# Nanobody replacements against a YqcC family protein

The target is a YqcC family protein from *Neptunicella marina*, possibly a single domain of it.

Target sequence: MNDKDIYLITKYLLTELERHLVASHKWQIAPLDIHQLNSTAPFSCDVMPFENWLQFIFIPKMHVLVDAKHPLPSNMQLLPMAEQSWAGESNLQALLSVLEQFDLHYAGDNA

Starting nanobody (numbered sequentially, not by an antibody scheme): QVQLQESGGGLVQAGGSLRLSCAASAAGFIIYQMGWYRQAPGKERAAAAAAYYGGTTVAADSVKGRFTISRDNAKNTVYLQMNSLKPEDTAVYYCAALAVGLEILGYWGQGTQVTVSS

Backbone model:
Amino acid sequence: MNDKDIYLITKYLLTELERHLVASHKWQIAPLDIHQLNSTAPFSCDVMPFENWLQFIFIPKMHVLVDAKHPLPSNMQLLPMAEQSWAGESNLQALLSVLEQFDLHYAGDNA
Amino acid sequence: QVQLQESGGGLVQAGGSLRLSCAASAAGFIIYQMGWYRQAPGKERAAAAAAYYGGTTVAADSVKGRFTISRDNAKNTVYLQMNSLKPEDTAVYYCAALAVGLEILGYWGQGTQVTVSS
Repeated sequence: MNDKDIYLITKYLLTELERHLVASHKWQIAPLDIHQLNSTAPFSCDVMPFENWLQFIFIPKMHVLVDAKHPLPSNMQLLPMAEQSWAGESNLQALLSVLEQFDLHYAGDNA
Repeated sequence: QVQLQESGGGLVQAGGSLRLSCAASAAGFIIYQMGWYRQAPGKERAAAAAAYYGGTTVAADSVKGRFTISRDNAKNTVYLQMNSLKPEDTAVYYCAALAVGLEILGYWGQGTQVTVSS
């Protein structure tokens, strides 16, 4: 996969992630406390729910990286985190599939 | 830095319409979220509607079907079309933006009064 394809794929996946978070009622429009928004933990699981980290940290930061064509993270393992965080919930197949696609594309320099 | 400029509030009869606008200027930031929040007297500030950089819009259930948010990304401007206004829509309406660069920063406008008379 060339560098141009990864940015296009990432834009697509970010849009899909946002759409499915909204559809799954995991999207909030009330702003978080600023301390939660600037946490230094990779997934910020100690200060916010995973869906809030996706909405307020992951997605916006990824847009910055994609727009600037900066190197993108690798080995994210978003699907395992989602499966732990949303254990016992049903009807999340589409949302989990998007997170799996992130993990597959970003694991992927080994091809 | 991010600066927000709001316009469009005022007094209107029940059943009427108003259009709010909010323009953001931001060097060095993506304005990821722009939205409208409202605070009625004695109540906490609550979300009305928001629009996002990727094109998604959301609205609170209490205004769904009556309020429509739209966003012009080229101008970093969001519009709230408010139709079929009710007295319970009376509140101060705040534009808010979530700006993303090296940091993630939240910004609020000064607020604009919307008053719906019965």

All structures and outcomes here come from computation, so they are plausible predictions that no measurement has confirmed.

## Round 1: Is the Y53L/G54V/T56R variant predicted to be a stronger binder?

No, it's far weaker, and the starting design remains the running best. In the binder's CDR2, Tyr53 hydrogen-bonds to the target's Asp67, and Thr56 to the target's Glu18. Leucine cannot supply the first bond, and arginine may be too long for the second despite its favorable charge. The variant has no reliable pose.

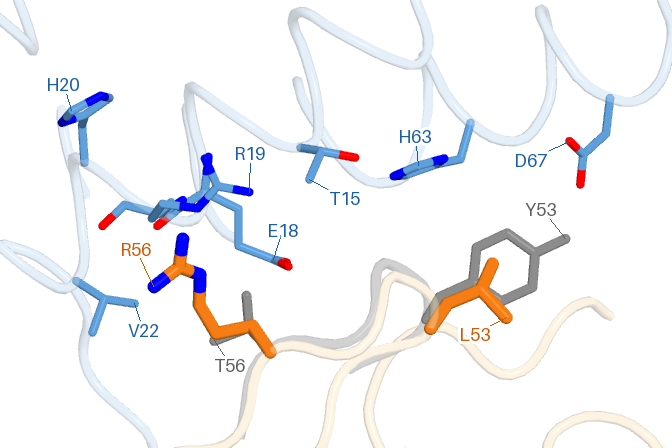
T56R and Y53L laid onto the earlier pose near Glu18, His63 and Asp67, with old side chains gray, new ones orange and target residues blue. Here and below, any dashes link polar atoms that lie close in one sampled model; the discussion ignores those that don't recur across predictions.

## Round 2: True or false: with G55A/V100K, predicted binding falls below the running best.

True, by a wide margin, and the model cannot place the binder confidently. Its CDR3 Val100 rests against the target's Pro60, Lys61 and Val64, so lysine would bring positive charge to a greasy spot that already has one. Alanine may also strain CDR2.

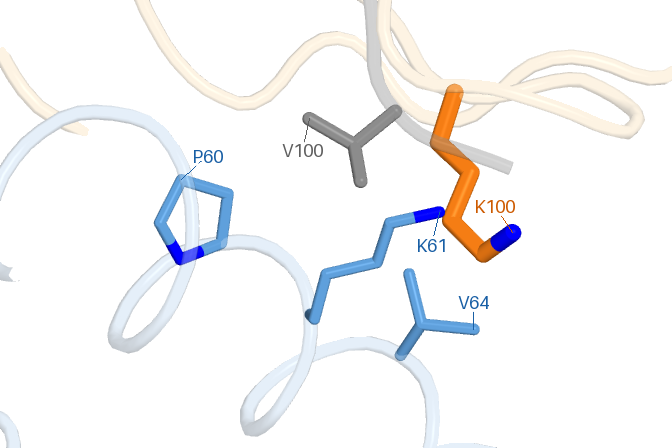
V100K laid onto the earlier pose beside target Pro60, Lys61 and Val64.

## Round 3: Is predicted binding gained or reduced with I30S/Y32R/G101L/I104V?

Sharply reduced, with no dependable pose. In the binder's CDR1, Ile30 covers the target's His63, Val64 and Asp67, while Tyr32 lies against Trp27, Ile59, Pro60 and His63. Serine and arginine probably suit this largely nonpolar surface poorly, though the CDR3 replacements may contribute.

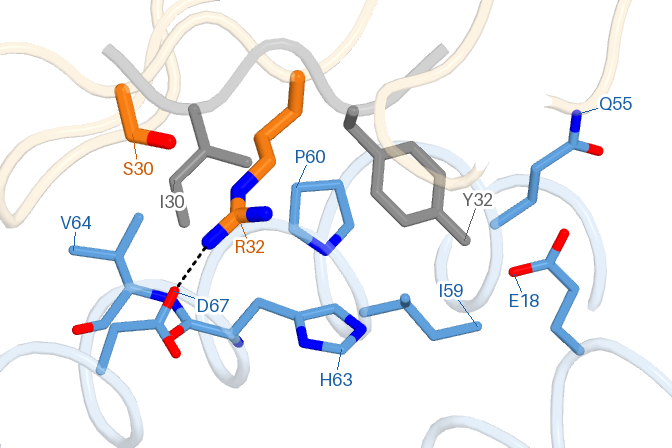
Y32R and I30S near target Glu18, Pro60, His63 and Val64.

## Round 4: What does L98V/G101Q/I104E do to predicted affinity?

Lowers it, leaving the pose uncertain. The binder's Leu98 meets the target's Phe56, and its Ile104 meets Leu37, Ile57 and Lys61. Valine has less reach, and glutamate among hydrophobic neighbors may cost more than attraction to Lys61 repays.

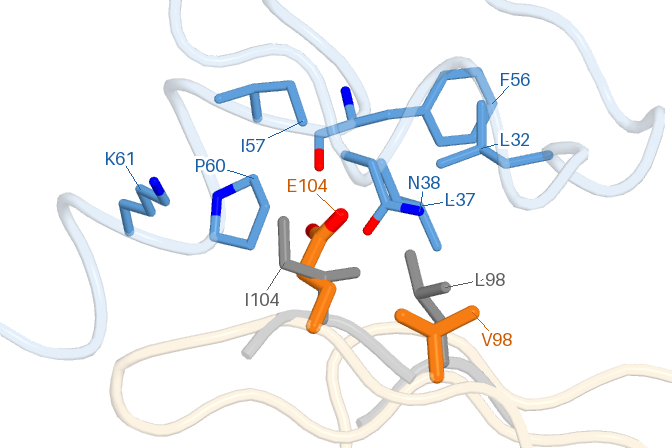
I104E and L98V near target Leu37, Phe56, Ile57 and Lys61.

## Round 5: Is Y32M/G101V/L102G expected to bind more strongly?

Yes, and it becomes the running best. The binder's Met32 keeps contact with the target's Pro60 and His63 but loses tyrosine's hydrogen bond to Glu18. The backbone of binder residues 54–56 now bonds to Glu18, which may compensate. Binder Gly102 retains leucine's backbone bond to the target's Lys61, which needs no side chain, and Val101 only grazes the target. No single replacement can take the credit.

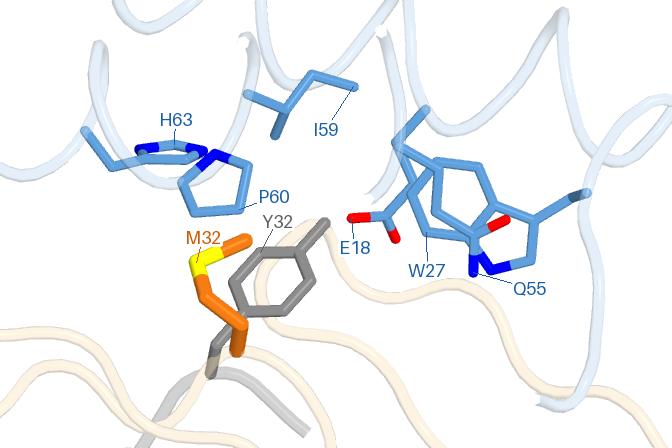
Y32M near target Glu18, Trp27, Pro60 and His63.

## Round 6: True or false: I30L/M32Y weakens predicted binding.

False; it improves, and both replacements carry forward. The binder's restored Tyr32 now hydrogen-bonds to the backbone of the target's Gln55 and nestles against Ile59 and Pro60. Binder Tyr52 also bonds to Gln55, and Leu30 keeps the contact with the target's His63 and Val64. These contacts seem to outweigh losing the new CDR2 backbone bonds.

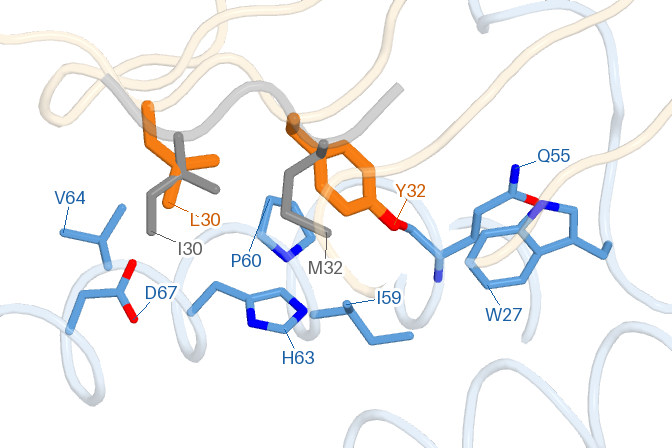
M32Y and I30L near target Gln55, Pro60, His63 and Val64.

## Round 7: Does T56I/I104A bring a gain or a reduction in modelled binding?

A large reduction, with no trustworthy pose. Isoleucine lacks the hydroxyl that the binder's Thr56 can offer the target's Glu18. Alanine probably leaves a gap where binder Ile104 meets the target's Leu37, Ile57, Pro60 and Lys61.

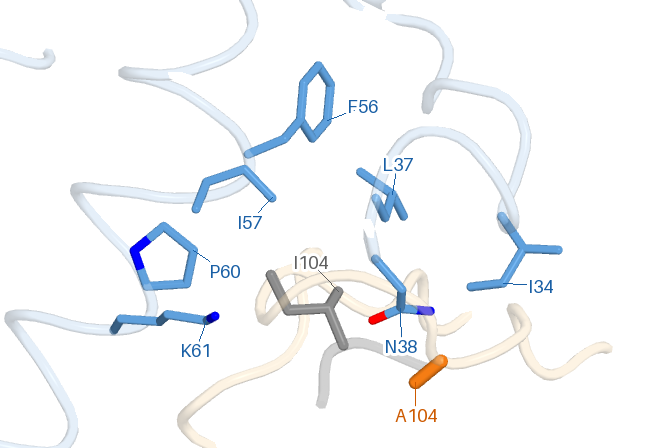
I104A laid onto the earlier pose near target Leu37, Ile57 and Pro60.

## Round 8: How does L30I/Y52V/L105I affect predicted affinity?

It drops steeply, and no clear pose emerges. The binder's Tyr52 leans on the target's Trp27 and hydrogen-bonds to Gln55 and the Gln28 backbone. Valine has neither ring nor hydroxyl, making it the likeliest culprit, since the other replacements only exchange isomers.

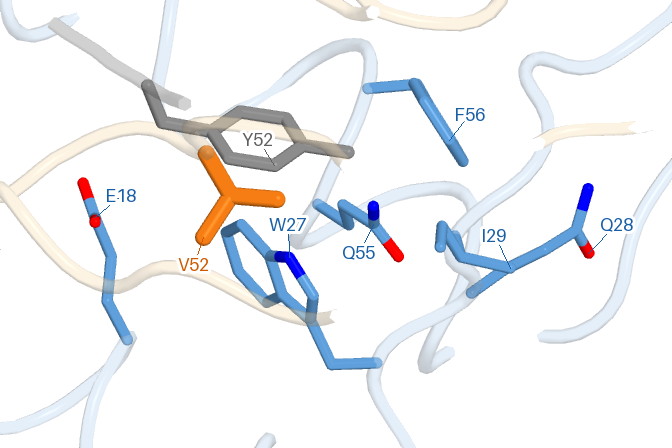
Y52V laid onto the earlier pose near target Trp27, Gln28 and Gln55.

## Round 9: Does the model make Y52H/G54Q/L98A/E103N a stronger binder?

No, a much weaker one without a settled pose. Histidine may be too short for the bonds that binder Tyr52 makes, and glutamine could crowd the target helix near Glu18. Alanine would likely forfeit binder Leu98's contact with the target's Pro31 and Phe56.

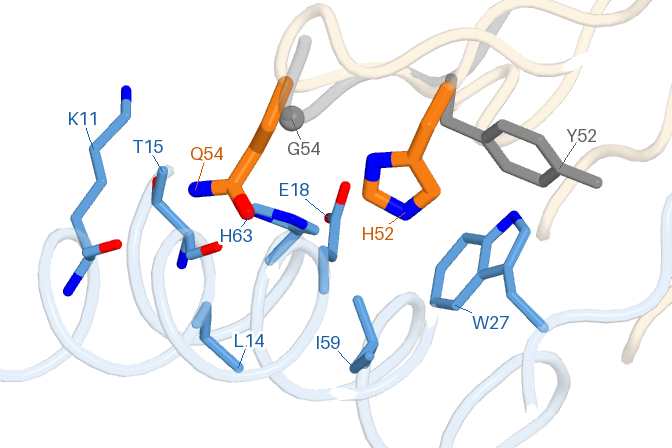
Y52H and G54Q laid onto the earlier pose near target Thr15, Glu18 and Trp27.

## Round 10: True or false: L30R/G55I/I104V is predicted to bind less well.

True, far less well, and its placement is unreliable. Arginine puts charge against the target's His63 and Val64, isoleucine stiffens the binder's CDR2, and valine shortens the reach toward the target's Ile57. Any of these could matter.

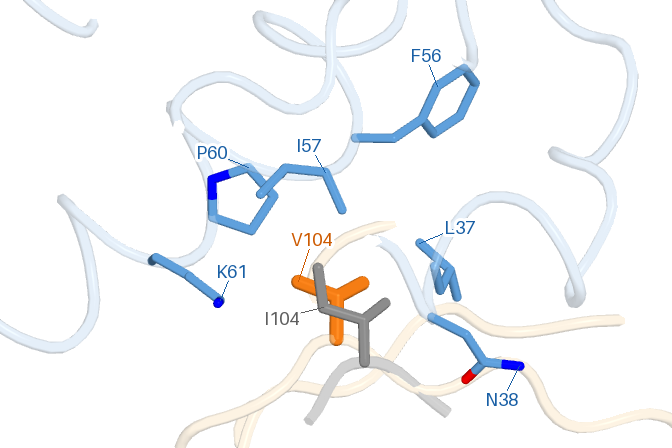
I104V near target Leu37, Ile57 and Pro60.

## Round 11: Is computed binding gained or reduced with T56Q/G106Y?

Reduced. The binder's Gln56 touches the target's Glu18, Arg19 and Val22 but loses threonine's hydrogen bond to Glu18. Binder Tyr106 adds contact with the target's Pro31 and a bond to the Leu32 backbone, while binder Tyr32 lets go of Gln55. The new contacts apparently fail to repay those losses.

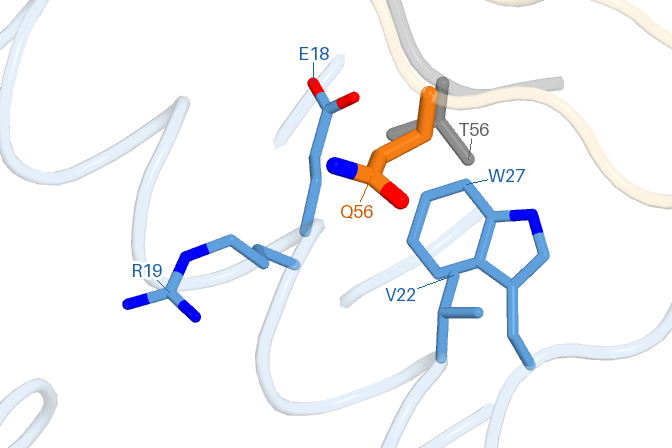
T56Q beside target Glu18, Arg19, Val22 and Trp27.

## Round 12: What does Y32G/Y52M/V100M do to expected affinity?

Lowers it greatly, leaving no convincing pose. Both binder tyrosines that bond to the target's Gln55 disappear together, which probably undermines the interface. Whether methionine fits against the target's Val64 remains unknown.

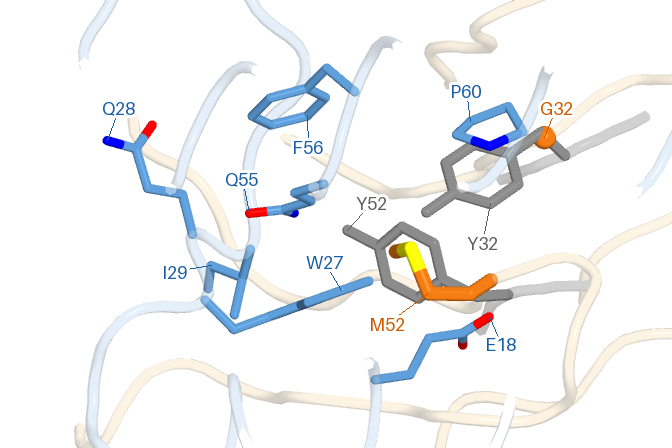
Y52M and Y32G near target Trp27, Gln55 and Pro60.

## Round 13: Is Y32H/Y53Q/G54D/I104V a stronger binder in the prediction?

No, it's far weaker and cannot be placed with confidence. Binder Tyr32, Tyr53 and Ile104 all give way to smaller side chains, probably loosening the fit. Aspartate also brings negative charge near the target's Glu18.

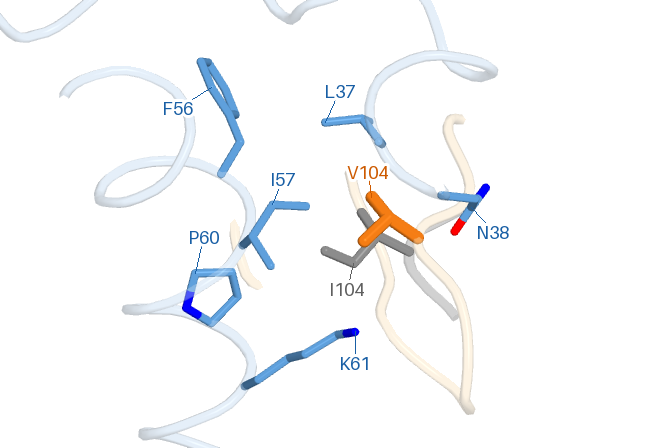
I104V laid onto the earlier pose near target Leu37, Ile57 and Pro60.

## Round 14: True or false: L30V/Y32F lowers predicted binding.

True, and severely, with no firm pose. Phenylalanine lacks the hydroxyl with which binder Tyr32 presumably reaches the target's Gln55 backbone, and valine may fall short of His63 and Val64. Yet methionine served at binder position 32 in round 5, so the hydroxyl alone may not explain this.

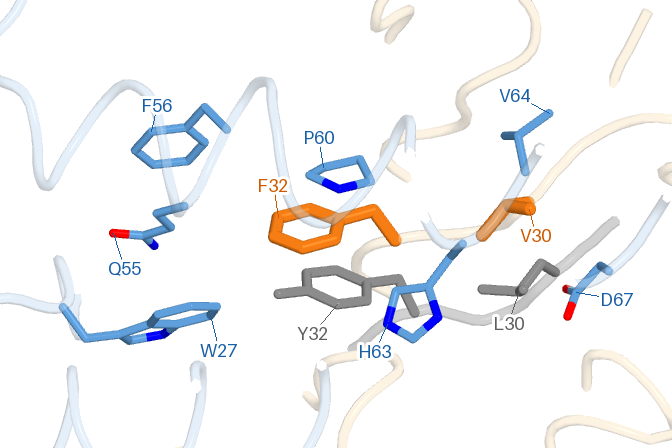
Y32F and L30V near target Gln55, Pro60, His63 and Val64.

## Round 15: Does predicted binding rise or fall with Q33A/T57L/V58L/E103D?

It rises, giving a new running best. The binder's Leu58 sits on the target's Ile29, as valine did, while the other new residues make no lasting target contact. Binder Thr56 gains a backbone bond to the target's Glu18, and binder Leu98 reaches Ile34. The benefit may be indirect, as the contacts single out no replacement.

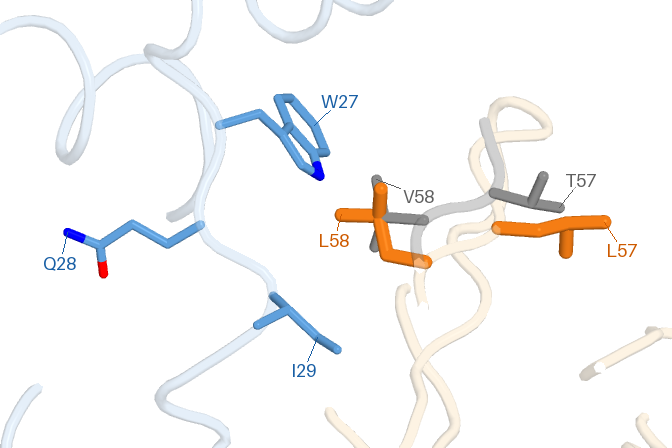
V58L and T57L near target Trp27, Gln28 and Ile29.

## Round 16: What does A59K/A96T/G106D do to modelled affinity?

Cuts it sharply, and the pose becomes doubtful. The original binder residues touch the target lightly or not at all, so lost contacts explain little. Charges near the target's hydrophobic Ile29 and Ile34 may be unwelcome.

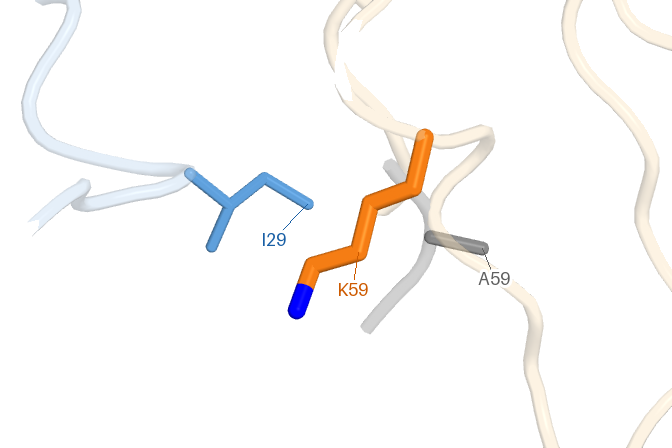
A59K laid onto the earlier pose beside target Ile29.

## Round 17: Is the Y52F/L105V/G106N variant predicted to bind more tightly?

No, far more weakly, and in a different pose. The binder's Phe52 lands on the target's Leu32, Leu37 and Ile57, abandoning tyrosine's bonds to Gln28, Ile29 and Gln55. Binder Val105 and Asn106 make no steady contact. The missing hydroxyl may have helped fix the orientation.

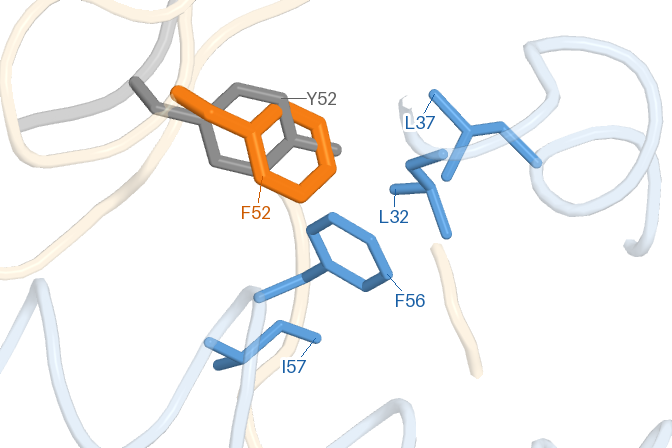
Y52F near target Leu32, Leu37 and Ile57, with the old binder laid onto the new pose.

## What does this target want from a binder?

The overall best comes from round 15. It carries I30L/Q33A/T57L/V58L/G101V/L102G/E103D, has a confidently modelled interface and is predicted to bind far better than the start.

Final nanobody: QVQLQESGGGLVQAGGSLRLSCAASAAGFLIYAMGWYRQAPGKERAAAAAAYYGGTLLAADSVKGRFTISRDNAKNTVYLQMNSLKPEDTAVYYCAALAVVGDILGYWGQGTQVTVSS

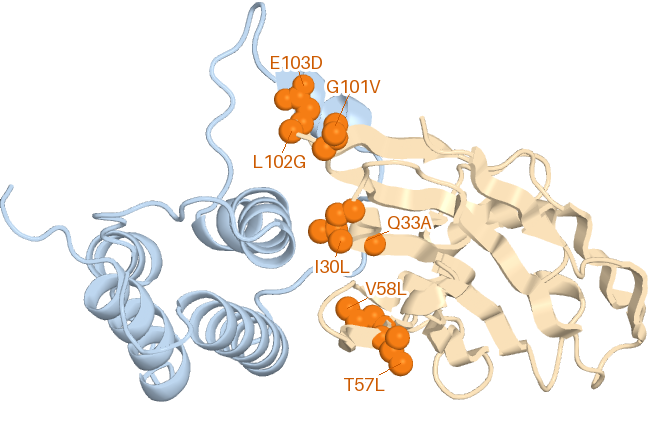
The final complex, with the target pale blue, the binder pale orange and side chains that differ from the start as orange spheres.

The predictions favor binder side chains that combine packing with hydrogen bonds: Tyr32 at the target's Gln55, Ile59 and Pro60, Tyr52 at its Trp27–Ile29 loop and Gln55, Tyr53 at His63 and Asp67, and compact Thr56 at Glu18.

Around these, they favor aliphatic binder residues: Leu30 on the target's His63 and Val64, Leu58 on Ile29, Leu98 on Ile34 and Phe56, Val100 on Val64, and Ile104 on Ile57 and Pro60.

They argue against shrinking or charging those hydrophobic contacts, replacing binder Tyr52 or Thr56, and enlarging binder Gly54, Gly55 or Gly106. Because every round combines replacements, each of these preferences is an inference.